Biochemist: Which surface does the binder cover? The target is a DUF3347 domain-containing protein from Bacteroidota, and the starting design is an 85-residue minibinder.

Target: MKLFNLLFATTFLVLASCNNNKNKAAVNPDQPKTEVKKEAATDTHEHEEDKGPVTLDNGKKWKANPETLTGINKMIQLTQDGLANKMSAATLKGSLETEFQTIFDKCTMTGEAHNQLHHFLIPLKGLLEKINTNAENTIVLTEMKTYLDTFKNYFD

Starting design: SEAERILREAEELVAEATPAQREALEKIIANVRRHARDYTPYIFEADFENSYEYWFKQAGLDPDSFDKEAFRRLLRRYRRAKRRE

Predicted structure:
């Protein structure tokens, strides 16, 4: 209900504001794409640094807490068990979701290591969402297994 | 501090929730508190969305049964305040 009202209010404001700003920004179409994202607040500059894939720390792996390493390994095992048809798709998806959340709940990493862990986890969540409890999932689980196997290339 | 005032506002919102909702919301708050200084805006939004979805589902709750956007806004403000400390 309240979300409904927020969406309508946003649409109304865009119409009123765009007429004046279009004339000023028409000369700079190449600049606004990046700076429009950055104009909101002081935190805007952090936005662009967040969106990359996982990387190394100048060629070195990031240090992960033991619970994160354990959680990733449990997800690898669950994914393997799913590919081996050892559990229903519904049980598999639920178990993977639980281990995924446990990584967040138990994470003690800080700083850039924490950010890089999340850069790894965001695509993994996307794969997890593709598991269909009413269908076979061999393609998505194979992709998930391949992705999870890269974790050790970035974290130890 | 500003962050502590915002956290109290979030806790006041949570105190109006049912016991099951409150349990889910407290887990989300705990996670955000652990990582507020390290969250970037993009990662905060992704983690908030995942955690809210997960804990409401685990509790058997309709995610629309609570004012998710008011809660998100308070935790977003909390994150920003903690990063400035």
């Amino acid at each position: 209900m309240k979300l409904f009202n927020l969406l309508f209010a946003t649409t109304f404001l865009v119409l009123a504001s765009c007429n004046n700003n279009k004339n000023k920004a028409a000369v700079n179409p190449d600049q606004p794409k990046t700076e429009v994202k950055k104009e909101a607040a002081t935190d805007t500059h952090e936005h662009e640094e967040d969106k990359g894939p996982v990387t190394l720390d100048n060629g070195k792996k990031w240090k992960a807490n033991p619970e994160t390493l354990t959680g990733i390994n449990k997800m690898i095992q669950l994914t393997q068990d799913g590919l081996a048809n050892k559990m229903s798709a519904a049980t598999l998806k639920g178990s993977l979701e639980t281990e995924f959340q446990t990584i967040f709940d138990k994470c003690t990493m800080t700083g850039e290591a924490h950010n890089q862990l999340h850069h790894f986890l965001i695509p993994l969540k996307g794969l997890l969402e593709k598991i269909n409890t009413n269908a076979e999932n061999t393609i998505v689980l194979t992709e998930m297994k391949t992705y999870l196997d890269t974790f050790k290339n970035y974290f130890d | 501090s500003e962050a502590e005032r915002i956290l109290r506002e979030a806790e006041e919102l949570v105190a109006e929730a049912t016991p099951a909702q409150r349990e889910a919301l407290e887990k989300i708050i705990a996670n955000v508190r652990r990582h507020a200084r390290d969250y970037t805006p993009y990662i905060f939004e992704a983690d908030f969305e995942n955690s809210y979805e997960y804990w409401f589902k685990q509790a058997g709750l309709d995610p629309d049964s609570f004012d998710k956007e008011a809660f998100r806004r308070l935790l977003r403000r909390y994150r920003r305040a903690k990063r400035r400390e």

Structural biologist: It covers a largely helical face running from target Glu97 to Glu129, including the loop around Cys107, and also reaches Glu46 and Asp50. Binder helix 3 lies across this face, flanked by helices 2 and 4. All structures and binding effects here are predictions from assessing modelled interfaces, not measurements. Each step is compared with the template, the best design so far.

Biochemist: What does W55H do in binder helix 3?

Structural biologist: The design is predicted to bind far more weakly. Trp55 rests against target Gln101, whereas with histidine no reliable bound arrangement emerges. The smaller, more polar ring may be a poor replacement for the broad indole. The template stays.

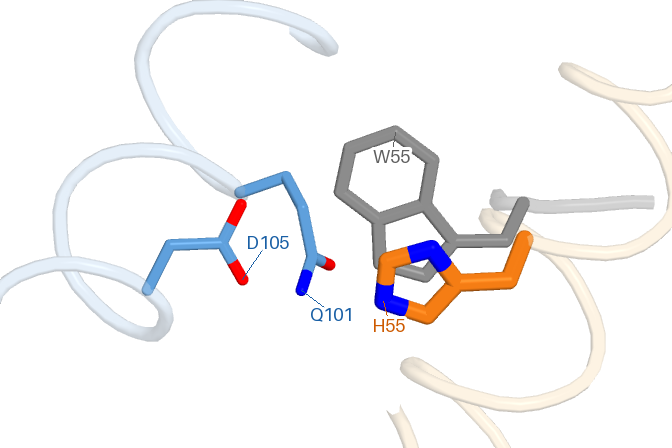
W55H near target Gln101 and Asp105, with the old side chain gray, the new one orange and target residues blue. Here and below, any dashes link polar atoms that lie close in one sampled model; some don't hold up in repeat predictions, and the text doesn't count them.

Biochemist: And N50W, in the same helix?

Structural biologist: Much tighter binding is predicted, making this the new template. Asn50 touches target Phe100 and hydrogen-bonds to Gln101 and Lys125. Tryptophan keeps a bond to Gln101 while nestling among Glu97, Phe100, Phe104, Lys125 and Leu128, probably covering nonpolar surface that asparagine cannot. The binder also resettles: its Ala46 backbone bonds to target Lys125 and its Asp47 to His118, while its Glu53 loses both a salt bridge to Lys125 and an unfavorable approach to Glu129.

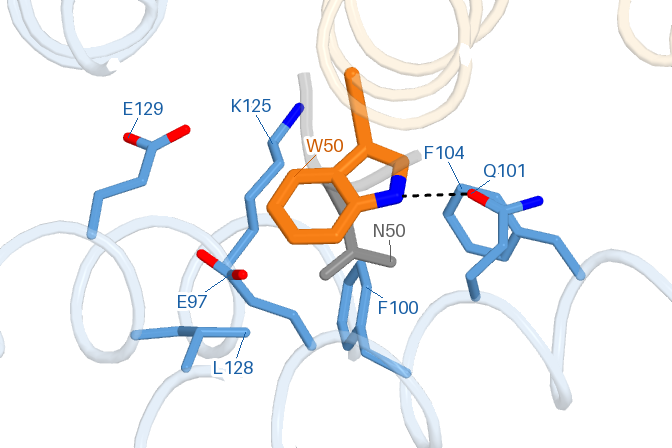
N50W among target Glu97, Phe100, Gln101, Phe104, Lys125, Leu128 and Glu129.

Biochemist: How does W55Y fare?

Structural biologist: It is predicted to bind more weakly and is dropped. Tyrosine still lies against target Gln101 and even adds a hydrogen bond to Asp105, so the contacts alone don't explain the loss. As with histidine, a smaller ring may fill the space less well.

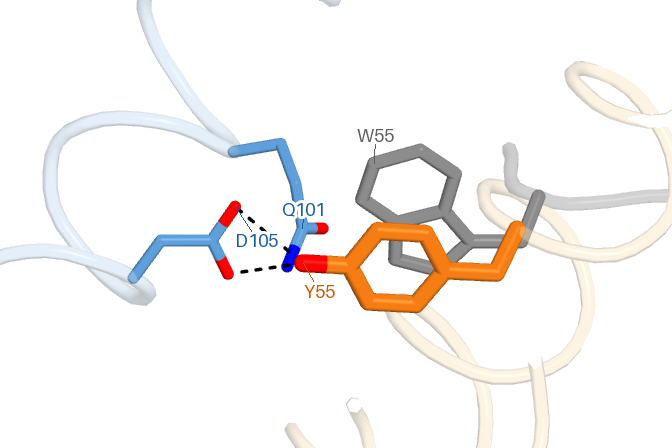
W55Y beside target Gln101 and Asp105.

Biochemist: What about I43T, early in helix 3?

Structural biologist: This one is predicted to bind more tightly and becomes the template. Ile43 leans on target Asn115 and His118. Threonine keeps those neighbors, reaches His119 and hydrogen-bonds to Asn115, so a small hydroxyl-bearing side chain seems to suit this polar patch. Elsewhere, binder His35 gains a bond to the target Cys107 backbone and binder Tyr39 meets His118, although Asp47 loses its bond to that histidine.

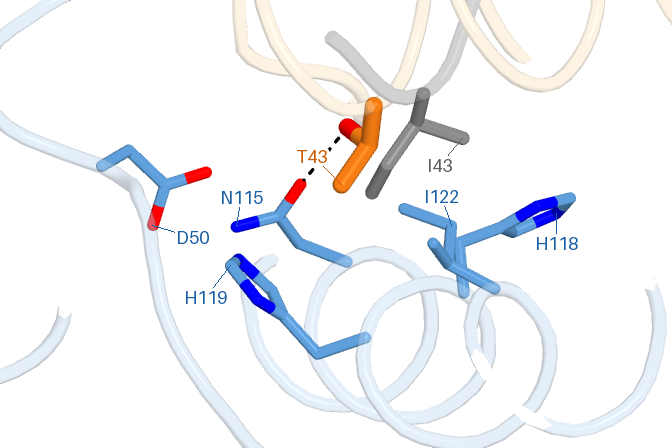
I43T with target Asp50, Asn115, His118, His119 and Ile122.

Biochemist: Next door, what happens with Y42F?

Structural biologist: Predicted binding is essentially unchanged, so the template keeps tyrosine. Both rings contact target Lys51, His119 and Ile122, and only the contact with Asp50 disappears. The hydroxyl apparently contributes little.

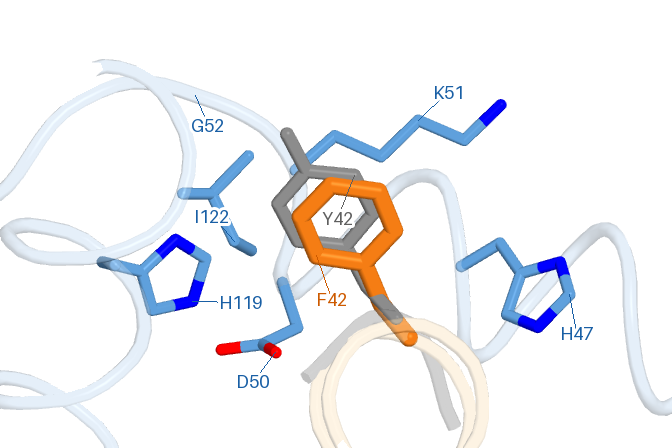
Y42F with target His47, Asp50, Lys51, Gly52, His119 and Ile122.

Biochemist: What comes of E2Y+K57P?

Structural biologist: The pair is predicted to bind much more weakly and is discarded. Position 2, in helix 1, has no lasting target contact either way. Proline removes the salt bridge from Lys57 to target Glu97 and could distort helix 3. The binder moves, bringing Trp50 against target Leu121 and Ile122 but breaking the His35 bond to Cys107, the Thr40 bond to Asp50 and the Tyr39 contact with His118. Proline is the likelier cause, though neither substitution is isolated.

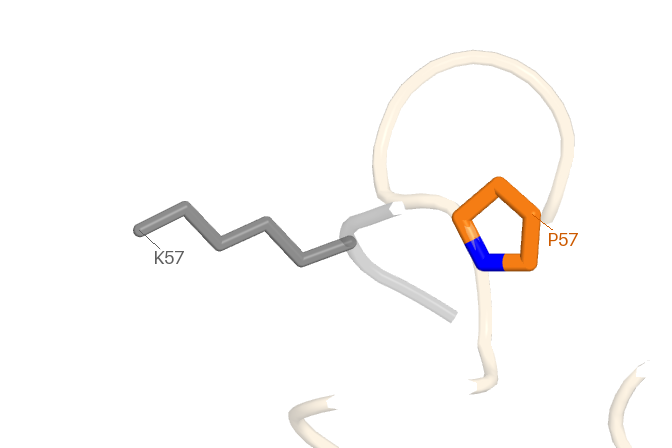
K57P, with the old binder overlaid on the new pose and no target residue near enough to draw.

Biochemist: And E49K+R83Q, in helices 3 and 4?

Structural biologist: Together they are expected to bind more weakly, so neither is kept. Lys49 forms a salt bridge with target Glu129, where Glu49 had no regular partner, but Gln83 gives up the arginine's bridge to Glu46. As the binder repositions, its His35 trades the target Cys107 backbone for that of Phe104, and its Tyr39 leaves His114. The new charge pair seems not to offset these losses.

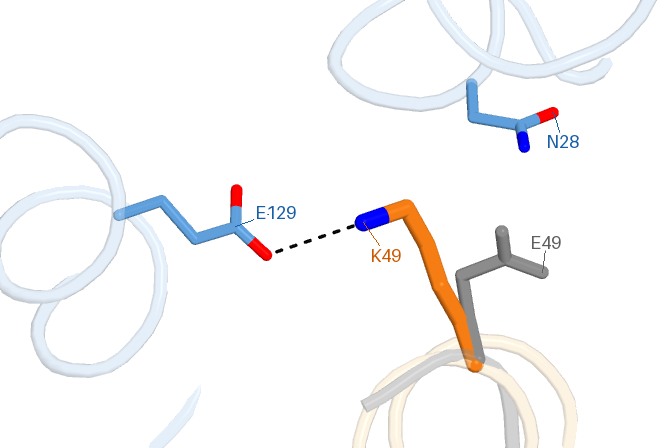
E49K with target Asn28 and Glu129, the old binder overlaid on the new pose.

Biochemist: Where does Y54F+R77M leave things?

Structural biologist: Predicted binding is about level, and the template stands. Phe54 lies against target Glu97, Thr98 and Gln101 just as tyrosine does, suggesting that the ring matters more than its hydroxyl. Position 77, in helix 4, does not engage the target as either residue.

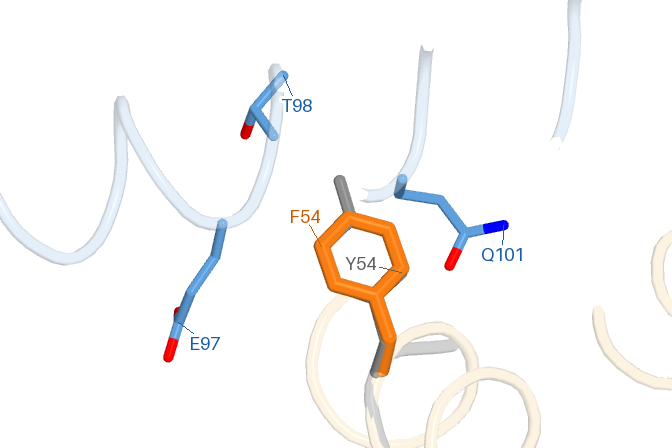
Y54F beside target Glu97, Thr98 and Gln101.

Biochemist: What does W55Y do now that the template carries Thr43?

Structural biologist: Here it is predicted to bind far more weakly. Tyrosine again keeps the contact with target Gln101 and bonds to Asp105, and again that bond fails to make up for whatever the indole provides. Trp55 remains.

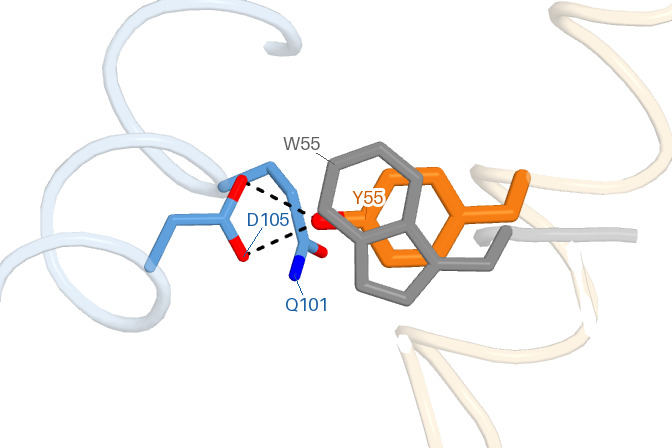
W55Y on the Thr43 template, with target Gln101 and Asp105.

Biochemist: And R83H, near the binder's C-terminus?

Structural biologist: Weaker binding is predicted, so arginine stays. Its salt bridge to target Glu46 vanishes, and histidine finds no replacement partner. Like glutamine, histidine is shorter and largely uncharged, which probably makes it a poor match for that carboxylate.

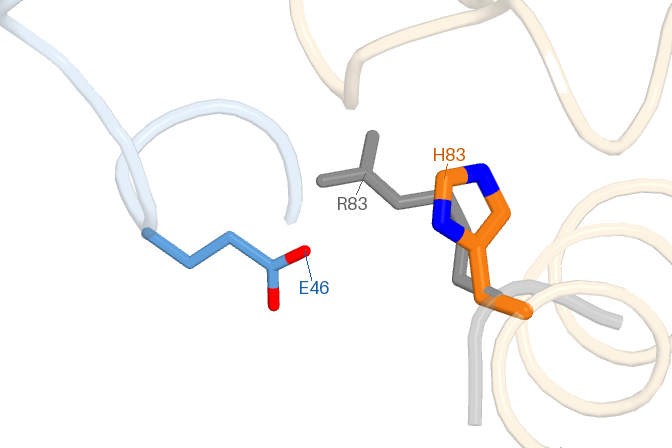
R83H near target Glu46.

Biochemist: How about K57E?

Structural biologist: The charge reversal is predicted to bind more weakly and is set aside. A salt bridge with target Glu97 gives way to neighboring negative charges, so attraction presumably turns into repulsion.

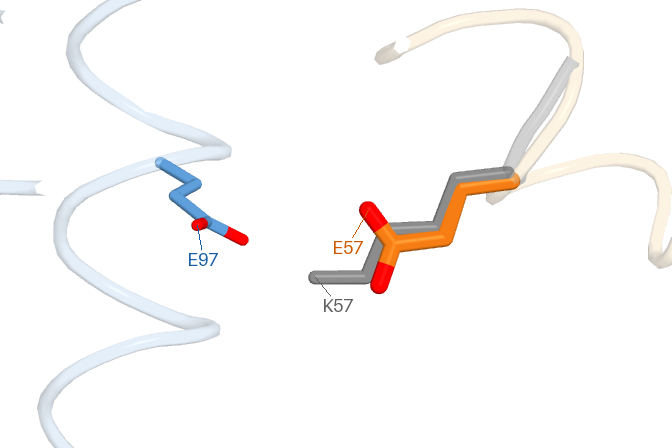
K57E near target Glu97.

Biochemist: What does H35N do in helix 2?

Structural biologist: It is predicted to bind much more weakly, leaving His35 in the template. Histidine hydrogen-bonds to the backbone of target Cys107 and Met109 while resting on His114. Asparagine touches and bonds to His114 but loses the loop. The binder slides, and although its Asp38 gains interactions with target Gly111 and His114, its Tyr39 parts from His114 and His118. The imidazole appears to anchor this end of the interface.

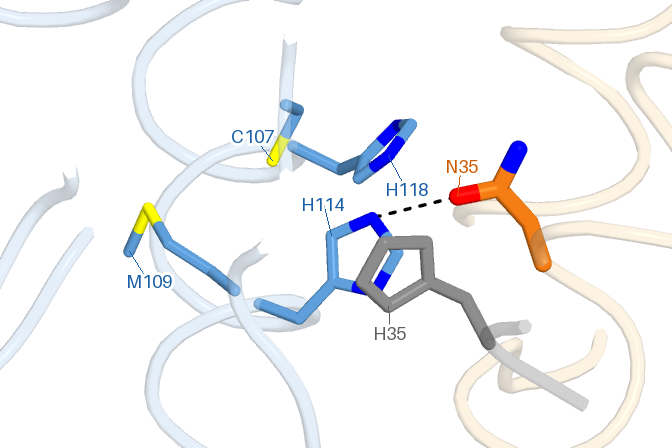
H35N with target Cys107, Met109, His114 and His118.

Biochemist: And E2V in helix 1?

Structural biologist: It is predicted to bind more weakly, though with some doubt, and is not adopted. Neither side chain contacts the target consistently, so the interface offers no explanation.

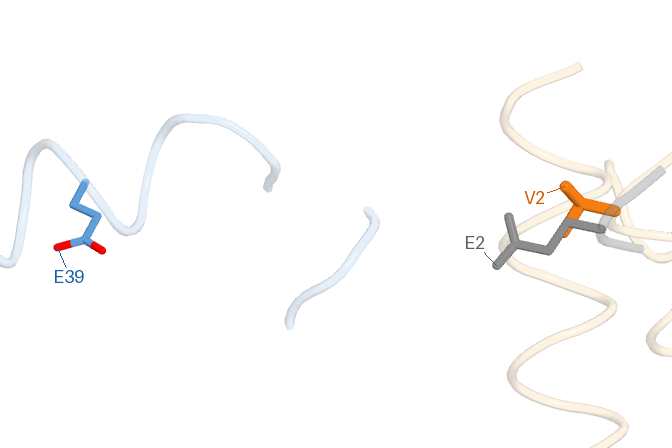
E2V with target Glu39.

Biochemist: What follows from Y54H?

Structural biologist: The prediction is far weaker binding, so the template holds. Histidine still meets target Glu97 and Gln101 but loses Thr98, despite a new bond elsewhere between binder Thr40 and target Asn115. Since phenylalanine is tolerated, this position seems to need a larger, less polar ring than imidazole.

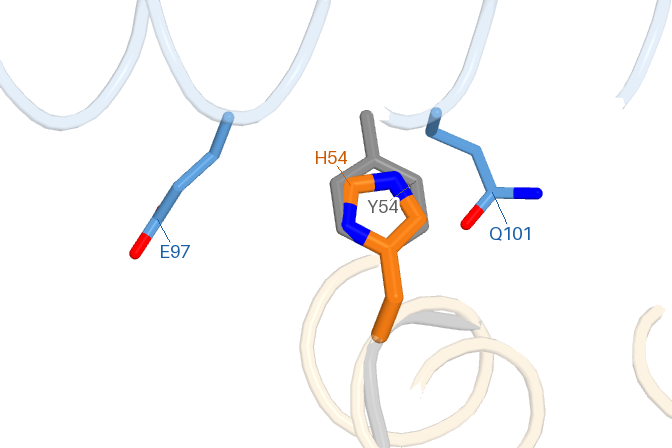
Y54H beside target Glu97 and Gln101, the old binder overlaid on the new pose.

Biochemist: And D47W+Y54F, both in helix 3?

Structural biologist: The combination is predicted to bind more tightly and becomes the template. Asp47 touches only target His118, whereas tryptophan spans His118 and Phe104, extending the aromatic cluster beside binder Trp50. Phe54 keeps target Glu97, Thr98 and Gln101, and binder Ser51 gains a hydrogen bond to Gln101. The earlier neutral result with Y54F+R77M points toward Trp47, but D47W never appears alone, so that remains an inference.

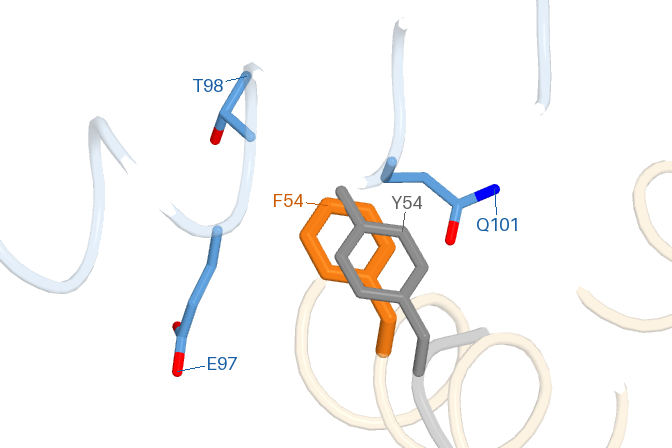
Y54F, from the D47W+Y54F step, with target Glu97, Thr98 and Gln101.

Biochemist: Which design is best overall?

Structural biologist: That one, carrying I43T+D47W+N50W+Y54F. It has a confidently modelled interface and is predicted to bind far more tightly than the start.

Final design: SEAERILREAEELVAEATPAQREALEKIIANVRRHARDYTPYTFEAWFEWSYEFWFKQAGLDPDSFDKEAFRRLLRRYRRAKRRE

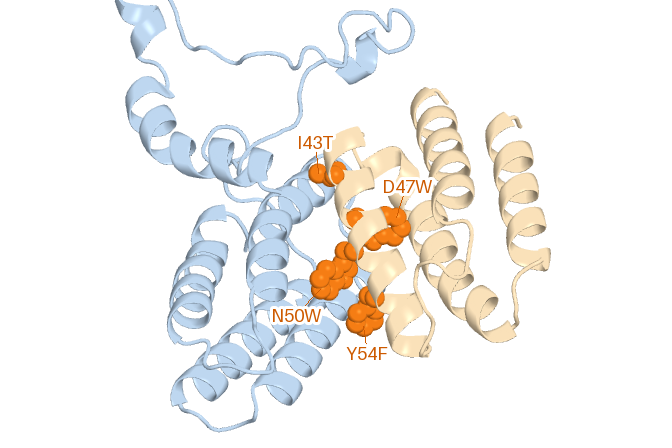
The final complex, with the target pale blue, the binder pale orange and side chains that differ from the start as orange spheres.

Biochemist: So what does this target want from a binder?

Structural biologist: The predictions favor large aromatics along binder helix 3: tryptophan at 50 against target Phe100, Phe104 and Leu128, tryptophan at 55 against Gln101, and probably tryptophan at 47 between Phe104 and His118. Binder positions 42 and 54 accept tyrosine or phenylalanine. The polar sites favor threonine at binder position 43 for target Asn115, and histidine at 35 for the backbone of the Cys107 loop.

Positive side chains seem to suit the acidic edges. Binder Lys57 and Arg83 are worth keeping, although in the final model the salt bridges run instead from binder Arg79 and Arg80 to target Glu46 and Asp43. The predictions argue against smaller rings at 55, histidine at 54, asparagine at 35, a negative charge at 57 and probably proline there too. An added hydrogen bond or salt bridge is no guarantee of tighter predicted binding.